The target was the small ribosomal subunit protein eS24 from an unclassified Candidatus Bathyarchaeota archaeon: MEVKKSSEKDNPLLKRKEVSFFIDHPSAGTPQLFEVRTALASMYGVSDDRVYVLNLTTLTGTNRTVGEAEVYDQAETTRVVLPKHIQLRNVQGRGRGGEKEAAKD

The starting design was a helical minibinder of 81 residues: DREELEDFEENMTSFAKFVKEELRKASKEEKKILKELIKDYRKYDKKYLKELEKEEKKYLKEIKKLKKKFKNLMRELYRLL

Folding the sequences together gives this model.
């Protein structure tokens, strides 16, 4: 999959880049969050733990998904400025902690 | 579960402390950035607390206390803007 930047804004106060991006997937379904996170990390040459995807939305009637992500200078900053549940969604791929997934099974 | 609630409380308390410190020294443009950060944080945490209240009936009383603390912290941050 190829992730393309729509825009990028540096936020030096919060030590992050705020990225709007899109993905064209004519032969594939909507990309999963972990796939997008890894692709963005590769694009910026950083480890996955510095990249947090905020949202992914597939545009109705298209094969285009749009989203927003944040690329941090340091992973430690995310523990202060990001809500805990967004951090967990990007690490575990769910809205709540991994205990709920394990308990379900 | 209790650890999840404790982690949430620590996260929002740390967030509020960070924002208060940054607001005291922020320029006009930096305050706009912090305002958007507070707005986004509030939106995501409010949604999360609603979901938590529905799913964790065992801890409902504690979750309601966290909601009140969260609202008070957000009000305090908005007052400093």
């Amino acid at each position: 999959m190829e992730v393309k930047k729509s825009s990028e804004k540096d936020n030096p106060l919060l030590k992050r880049k705020e990225v709007s991006f899109f993905i064209d997937h004519p032969s594939a379904g909507t990309p999963q969050l972990f796939e997008v996170r890894t692709a963005l990390a590769s694009m910026y040459g950083v480890s996955d733990d510095r990249v947090y995807v905020l949202n992914l939305t597939t545009l109705t009637g298209t094969n285009r998904t749009v989203g927003e992500a944040e690329v941090y200078d340091q992973a430690e900053t995310t523990r202060v400025v990001l809500p805990k549940h967004i951090q967990l969604r990007n690490v575990q791929g769910r809205g709540r902690g991994g205990e709920k997934e394990a308990a379900k099974d | 579960d209790r650890e999840e609630l404790e982690d949430f409380e620590e996260n929002m308390t740390s967030f509020a402390k960070f924002v208060k410190e940054e607001l005291r020294k922020a320029s006009k443009e930096e305050k706009k950035i912090l305002k958007e950060l507070i707005k986004d944080y509030r939106k995501y945490d409010k949604k999360y607390l609603k979901e938590l209240e529905k799913e964790e009936k065992k801890y409902l009383k504690e979750i309601k206390k966290l909601k009140k603390k969260f609202k008070n912290l957000m009000r305090e941050l908005y007052r400093l803007l």

The site on the target comprised Asn11, Leu13, Leu14 and Arg16, the stretch from Arg79 to Gln87, and Arg96, offering a mix of hydrophobic and polar side chains. All the structures we will discuss were computed, and every verdict on binding came from those models, with nothing measured.

The starting design, which could not be placed reliably on the target, was our first working design. Each round's mutations were made in the working design and judged against it.

## Round 1: positions 18 and 48

With Phe18Gln/Tyr48Arg, predicted binding was weaker. An aromatic ring on each of the binder's first two helices gave way to a polar or charged side chain. Neither version had a dependable placement, so there were no contacts to explain the difference, and we kept the starting design.

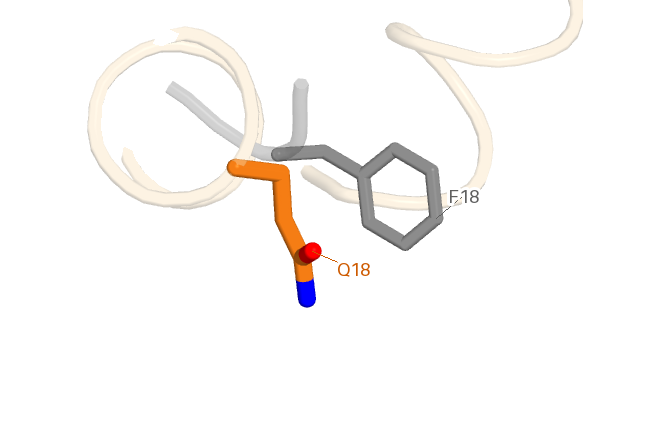
Phe18Gln, with the old binder overlaid on the new pose, old side chain gray and new orange; target residues, blue in these close-ups, are too distant to appear here. Throughout, dashed lines are the polar contacts of just the one model drawn; a bond that most other predictions lack is treated as absent in the text.

## Round 2: positions 1, 41 and 44

Asp1His/Tyr41Val/Tyr44Met was predicted to be deleterious. It altered the binder's N-terminus and replaced tyrosines on the second helix with nonaromatic, hydrophobic residues. The binder's position remained uncertain, and the mutations were dropped.

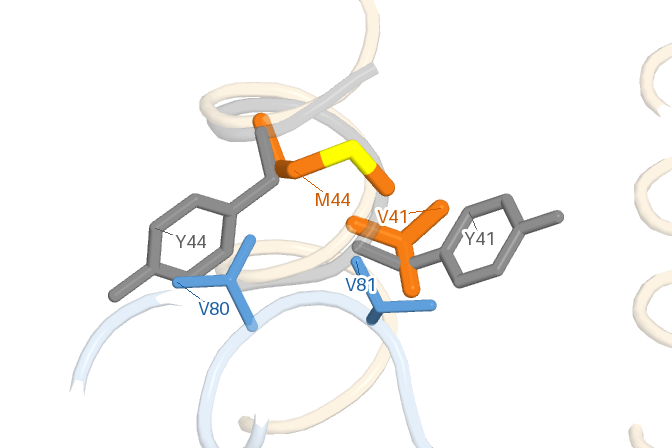
Tyr41Val and Tyr44Met near target Val80 and Val81, with the old binder overlaid on the new pose.

## Round 3: positions 52, 55 and 56

Next came Leu52Ile/Glu55Thr/Glu56Arg, and predicted binding was again weaker. These mutations made the end of the second helix and the adjoining loop more positive. With no trustworthy complex, we could not tie the result to charge, and the starting design stayed.

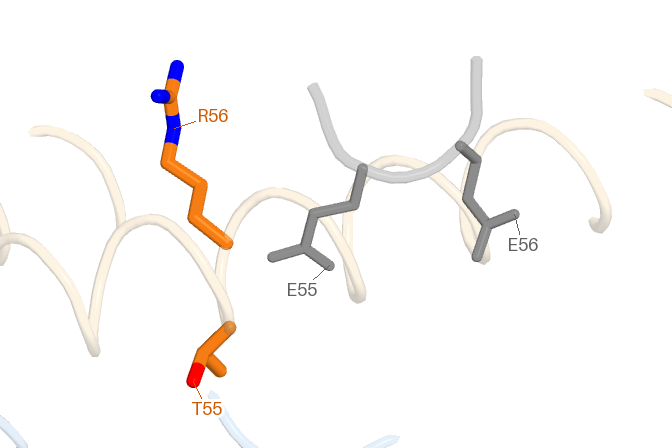
Glu55Thr and Glu56Arg, with the old binder overlaid on the new pose and no target residue near enough to draw.

## Round 4: positions 4, 22 and 33

Glu4Phe/Glu22Asp/Ile33Val was also predicted to be deleterious. One acid became aromatic, and the other side chains each lost a carbon. The model still offered no reliable interface to interpret, and none of these was retained.

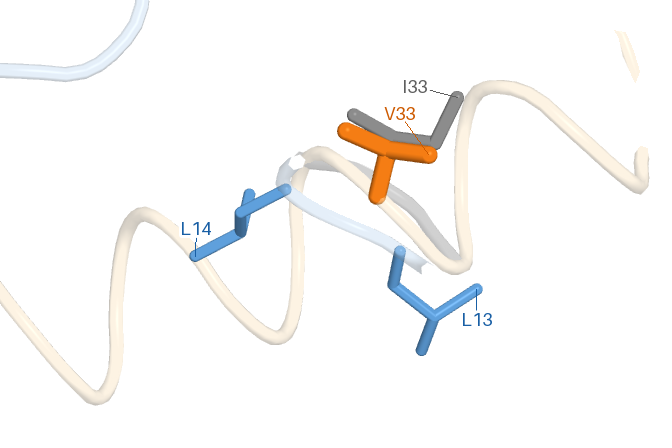
Ile33Val near target Leu13 and Leu14, with the old binder overlaid on the new pose.

## Round 5: positions 45 and 55

Asp45Gly/Glu55Ile gave weaker predicted binding and was set aside. Both mutations removed negative charge from the second helix, and glycine tends to loosen helices. That might have mattered, but the placement was too uncertain to say.

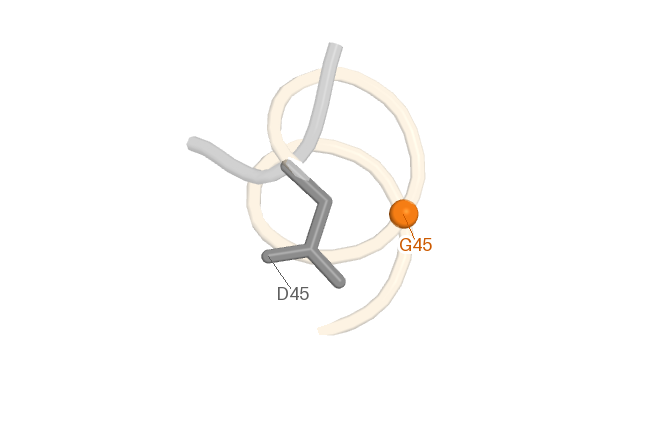
Asp45Gly, with the old binder overlaid on the new pose and no target residue within drawing range.

## Round 6: positions 18, 37 and 41

For Phe18Ile/Leu37Trp/Tyr41Trp, the prediction was deleterious. The first helix lost a ring, while the second gained bulky tryptophans. The added bulk did not settle the binder on the target, so we stayed with the start.

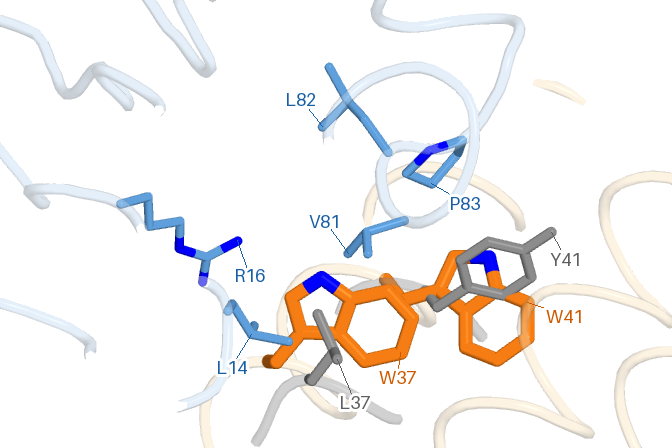
Leu37Trp and Tyr41Trp with target Leu14, Arg16, Val81, Leu82 and Pro83.

## Round 7: positions 34, 37 and 44

Predicted binding was weaker with Leu34Val/Leu37Trp/Tyr44Leu. This redistribution of hydrophobic bulk along the second helix left the complex unresolved, with no dependable contacts to account for the decline. It too was discarded.

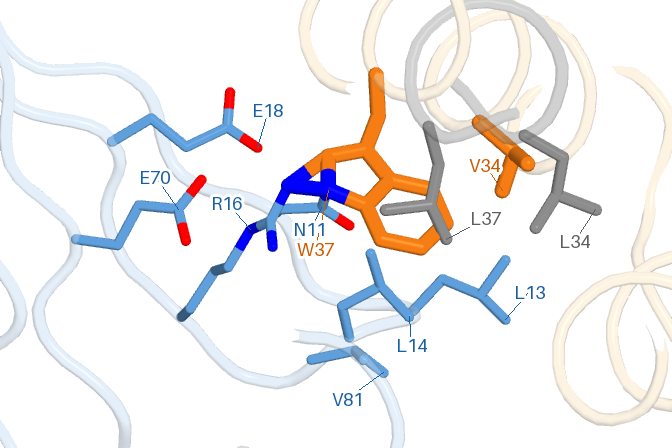
Leu34Val and Leu37Trp amid target residues including Leu13, Leu14, Arg16 and Val81.

## Round 8: positions 3, 30 and 44

Glu3Arg/Glu30Asp/Tyr44Ser made predicted binding far stronger. For the first time, the binder took up a well-defined position. Its Ser44 hydrogen-bonded to target His85 through both backbone and side chain, and its Asp30 rested against target Leu13. Arg3 had no consistent partner on the target.

A small hydroxyl-bearing residue plausibly allowed a close, polar fit with the histidine that tyrosine could not make. Because the mutations arrived together, however, none could take sole credit. This became the working design.

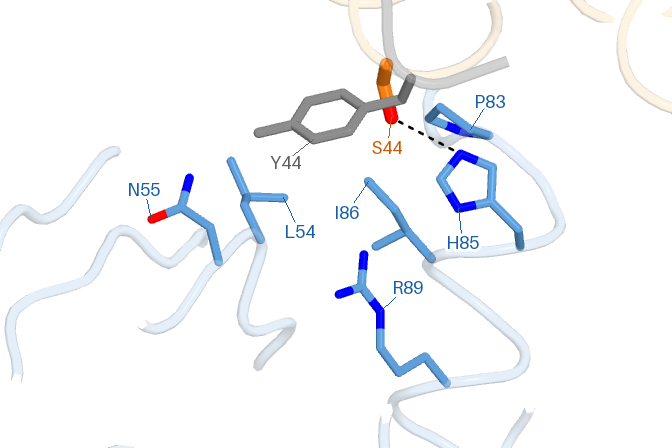
Tyr44Ser with target residues including Pro83, His85 and Ile86.

## Round 9: positions 4, 11 and 18

Glu4Gln/Asn11Asp/Phe18Tyr was predicted to be strongly deleterious. Binder Glu4 had formed a salt bridge with target Arg96. Binder Asn11 had hydrogen-bonded to the backbone of target Leu82 and Lys84, while Phe18 had nestled against target Leu14, Val80 and Val81.

After the mutations, the defined placement was gone. Each was a plausible cause: glutamine lacks the charge, aspartate lacks the amide's hydrogen-bond donor, and tyrosine brings a hydroxyl to a greasy patch. We kept the round 8 design.

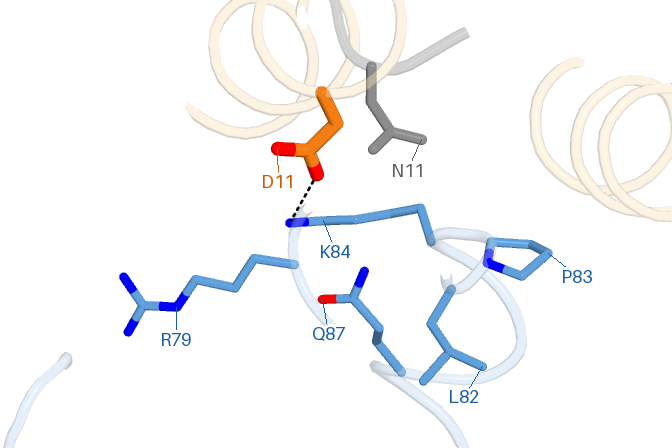
Asn11Asp with target Arg79, Leu82, Pro83, Lys84 and Gln87.

## Round 10: positions 30 and 53

With Asp30Glu/Glu53Lys, predicted binding was much weaker. Binder Asp30 had touched target Leu13, whereas Glu53 had made no regular contact. Lengthening the first and reversing the charge of the second left the binder without a reliable position. The contacts did little to explain so large a loss, and the pair was rejected.

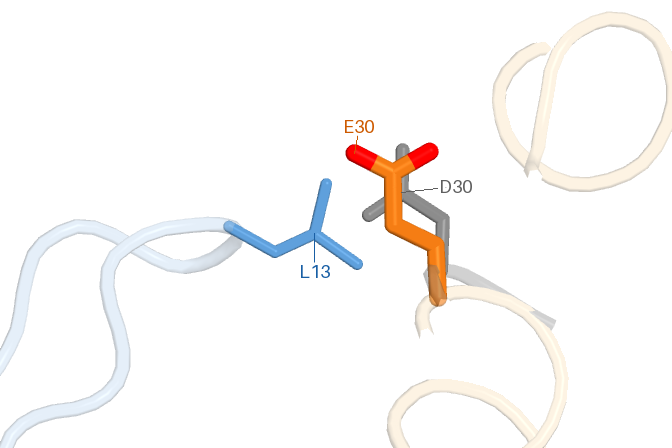
Asp30Glu beside target Leu13.

## Round 11: positions 11 and 30

Asn11Arg/Asp30Glu was predicted to be highly deleterious and was not kept. Once again the model could not place the binder. A long, positive arginine probably could not reproduce the close fit of binder Asn11 against target Pro83 and Lys84, or its backbone hydrogen bonds, although the change at position 30 confounded that reading.

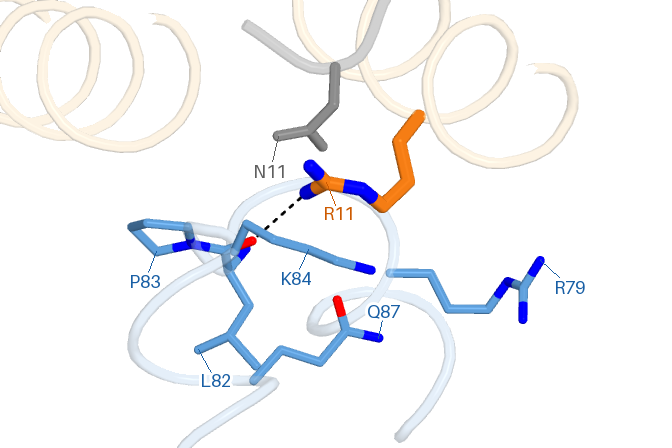
Asn11Arg with target Arg79, Leu82, Pro83, Lys84 and Gln87.

## Round 12: positions 30 and 44

Asp30Glu/Ser44Trp weakened predicted binding, though the complex stayed well defined. Binder Glu30 touched target Leu13 just as aspartate had. Trp44 lay against target Leu54, Pro83 and Ile86, but the serine's hydrogen bonds to His85 were lost, suggesting that hydrophobic contact was a poor substitute for them.

Since glutamate at 30 was compatible with a defined complex here, its partner mutations probably contributed to the collapses in rounds 10 and 11. The working design was unchanged.

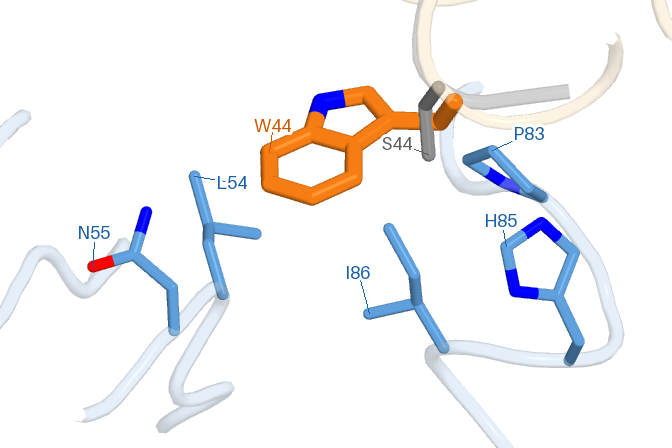
Ser44Trp with target Leu54, Asn55, Pro83, His85 and Ile86.

## Round 13: positions 33 and 55

Ile33Val/Glu55Asp was predicted to be beneficial. Binder Val33 kept the isoleucine's contacts with target Leu13 and Leu14, and Asp55 kept the glutamate's salt bridge to target Arg96. Shorter side chains may have fitted more neatly, but the unchanged partners left the gain unexplained.

Ile33Val had also appeared in round 4, with different companions and the opposite result, so a group's outcome was no verdict on each member. Both mutations entered the working design.

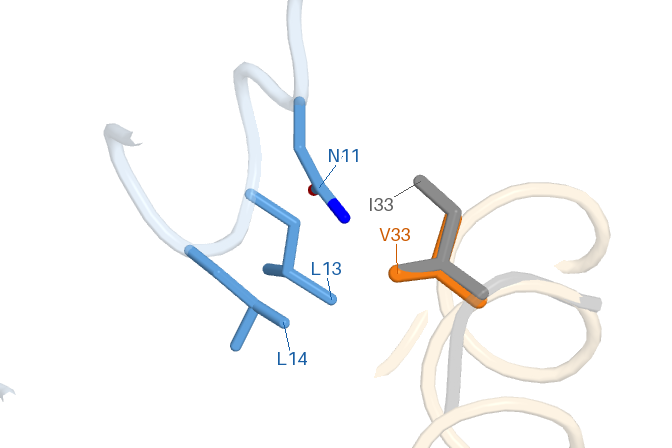
Ile33Val with target Asn11, Leu13 and Leu14.

## Round 14: positions 34 and 55

Leu34Phe/Asp55Asn led to weaker predicted binding. Binder Phe34 still met target Leu13, as leucine had, but neutral Asn55 lost its hold on target Arg96. Binder Glu4 and Glu56 also lost their salt bridges to that arginine, and Asp45 lost contact with target Pro83.

The acids may have worked as a cluster that held Arg96 in place, although the larger ring at 34 could also have shifted the binder. We retained the round 13 design.

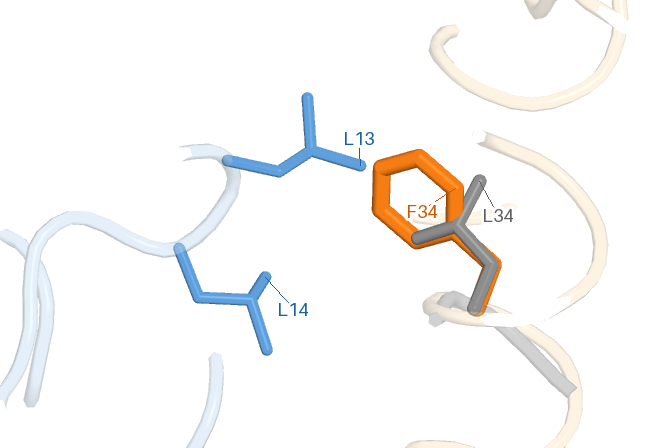
Leu34Phe with target Leu13 and Leu14.

## Round 15: positions 18 and 30

Predicted binding was far weaker for Phe18Ser/Asp30Gly, which we discarded. Binder Phe18 had covered target Leu14, Val80 and Val81, and Asp30 had met Leu13; the variant had no dependable placement. Serine is too small and polar to replace that ring, and glycine has no side chain, so lost packing was a likely cause.

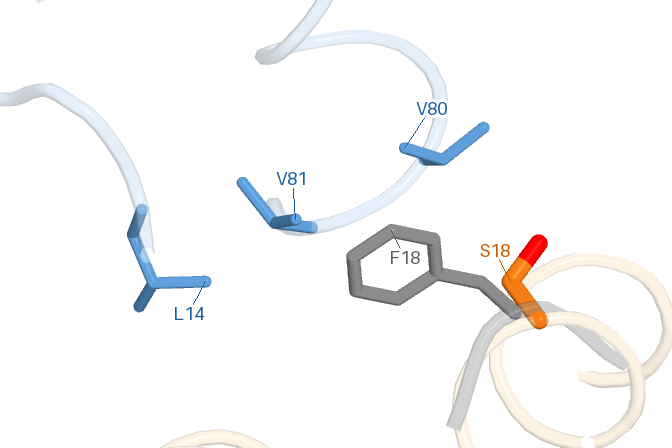
Phe18Ser with target Leu14, Val80 and Val81, the variant overlaid on the earlier design's pose.

## Round 16: positions 15 and 34

Phe15His/Leu34Arg was predicted to be severely deleterious. Binder Phe15 had leaned on target Val81, and Leu34 on target Leu13. With polar and charged replacements, the defined complex disappeared, presumably because those hydrocarbon surfaces offered nothing to compensate for burying such groups. Neither mutation went forward.

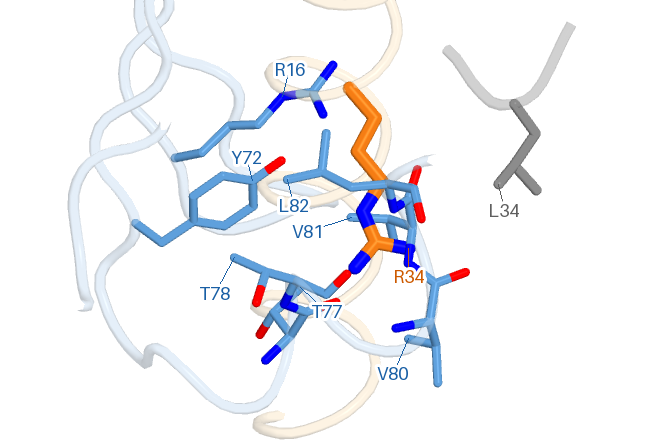
Leu34Arg with target residues including Arg16, Val80, Val81 and Leu82, the variant overlaid on the earlier design's pose.

## Round 17: positions 30 and 51

Asp30Ile/Glu51Tyr yielded much weaker predicted binding. Binder Asp30 had adjoined target Leu13, and Glu51 had only grazed target Arg96, yet replacing them left the placement uncertain. Isoleucine might seem a natural partner for leucine, so the contacts gave no clear explanation, though losing negative charge near Arg96 could have contributed. The working design stood.

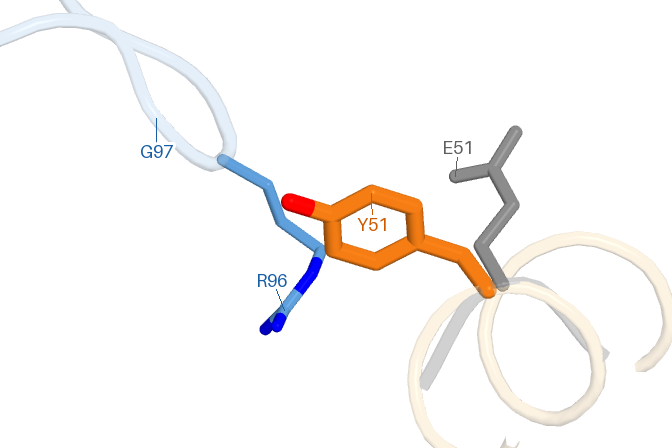
Glu51Tyr with target Arg96 and Gly97, the variant overlaid on the earlier design's pose.

## Round 18: positions 7 and 56

Asp7Gly/Glu56Ala was predicted to be markedly deleterious and was dropped. Binder Asp7 had lain against target Lys84, and Glu56 had formed a salt bridge with target Arg96. Without them, the model no longer settled on a complex. Removing acids beside basic target residues was a likely cause, and glycine may also have destabilized the first helix.

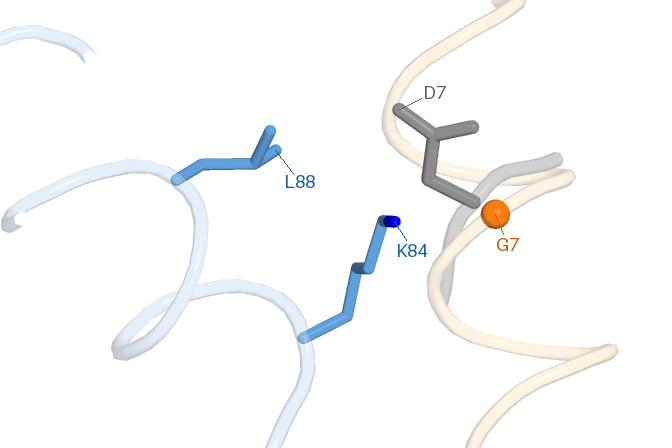
Asp7Gly with target Lys84 and Leu88.

## Round 19: positions 14 and 45

With Ser14Met/Asp45Asn, predicted binding was stronger. Binder Ser14 had lacked a regular target contact, whereas the longer methionine just brushed target Arg79 and Val80. Asn45 preserved the aspartate's contact with target Pro83 but gave up its hydrogen bond to His85.

Extra hydrophobic coverage may have helped, as might a neutral residue beside the proline, but the contacts did not decide between these ideas. Both mutations were carried forward.

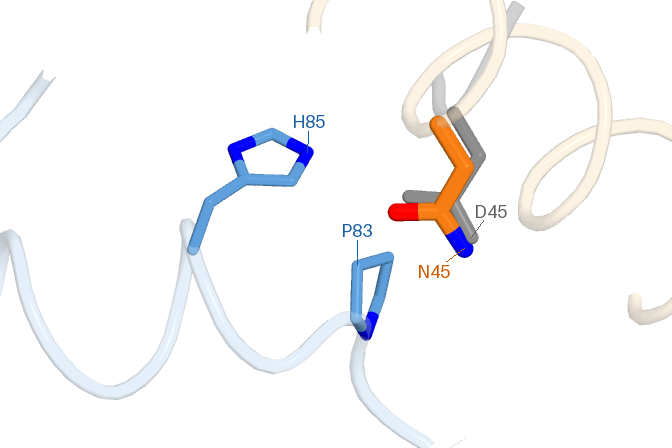
Asp45Asn with target Pro83 and His85.

## What the predictions favored

The round 19 design was the best overall, with a confidently modelled interface and far stronger predicted binding than the start. It carried Glu3Arg/Ser14Met/Glu30Asp/Ile33Val/Tyr44Ser/Asp45Asn/Glu55Asp.

Its sequence was: DRRELEDFEENMTMFAKFVKEELRKASKEDKKVLKELIKDYRKSNKKYLKELEKDEKKYLKEIKKLKKKFKNLMRELYRLL

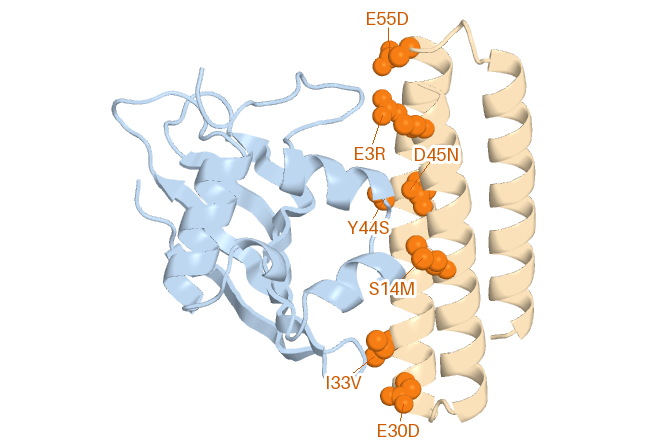
The final complex, with the target pale blue, the binder pale orange and side chains that differ from the start shown as orange spheres.

The predictions favored a hydrophobic face over target Leu13, Leu14, Val80 and Val81, supplied by binder Phe15, Phe18, Val33, Leu34 and Leu37, with Asp30 also touching Leu13. Binder Tyr41 extended this face to target Leu82 and Pro83, and Asn45 met the same proline.

Alongside it, they favored compact polar residues: binder Asn11 to hydrogen-bond with the backbone of target Leu82 and Lys84, and Ser44 to do so with target His85. Near the target's basic residues they favored acids, with binder Asp7 beside Lys84 and with Glu4 and Glu56 forming salt bridges to Arg96. Binder Tyr48 and Leu52 also flanked that arginine. Asp55 was retained, although its salt bridge was not among the final contacts.

Since mutations always came in groups, the warnings applied to patterns more than to single residues. The predictions argued against polar or charged replacements at binder positions 15, 18 and 34, a charged residue at 11, a bulky one at 44, and removal of the acids facing target Lys84 and Arg96.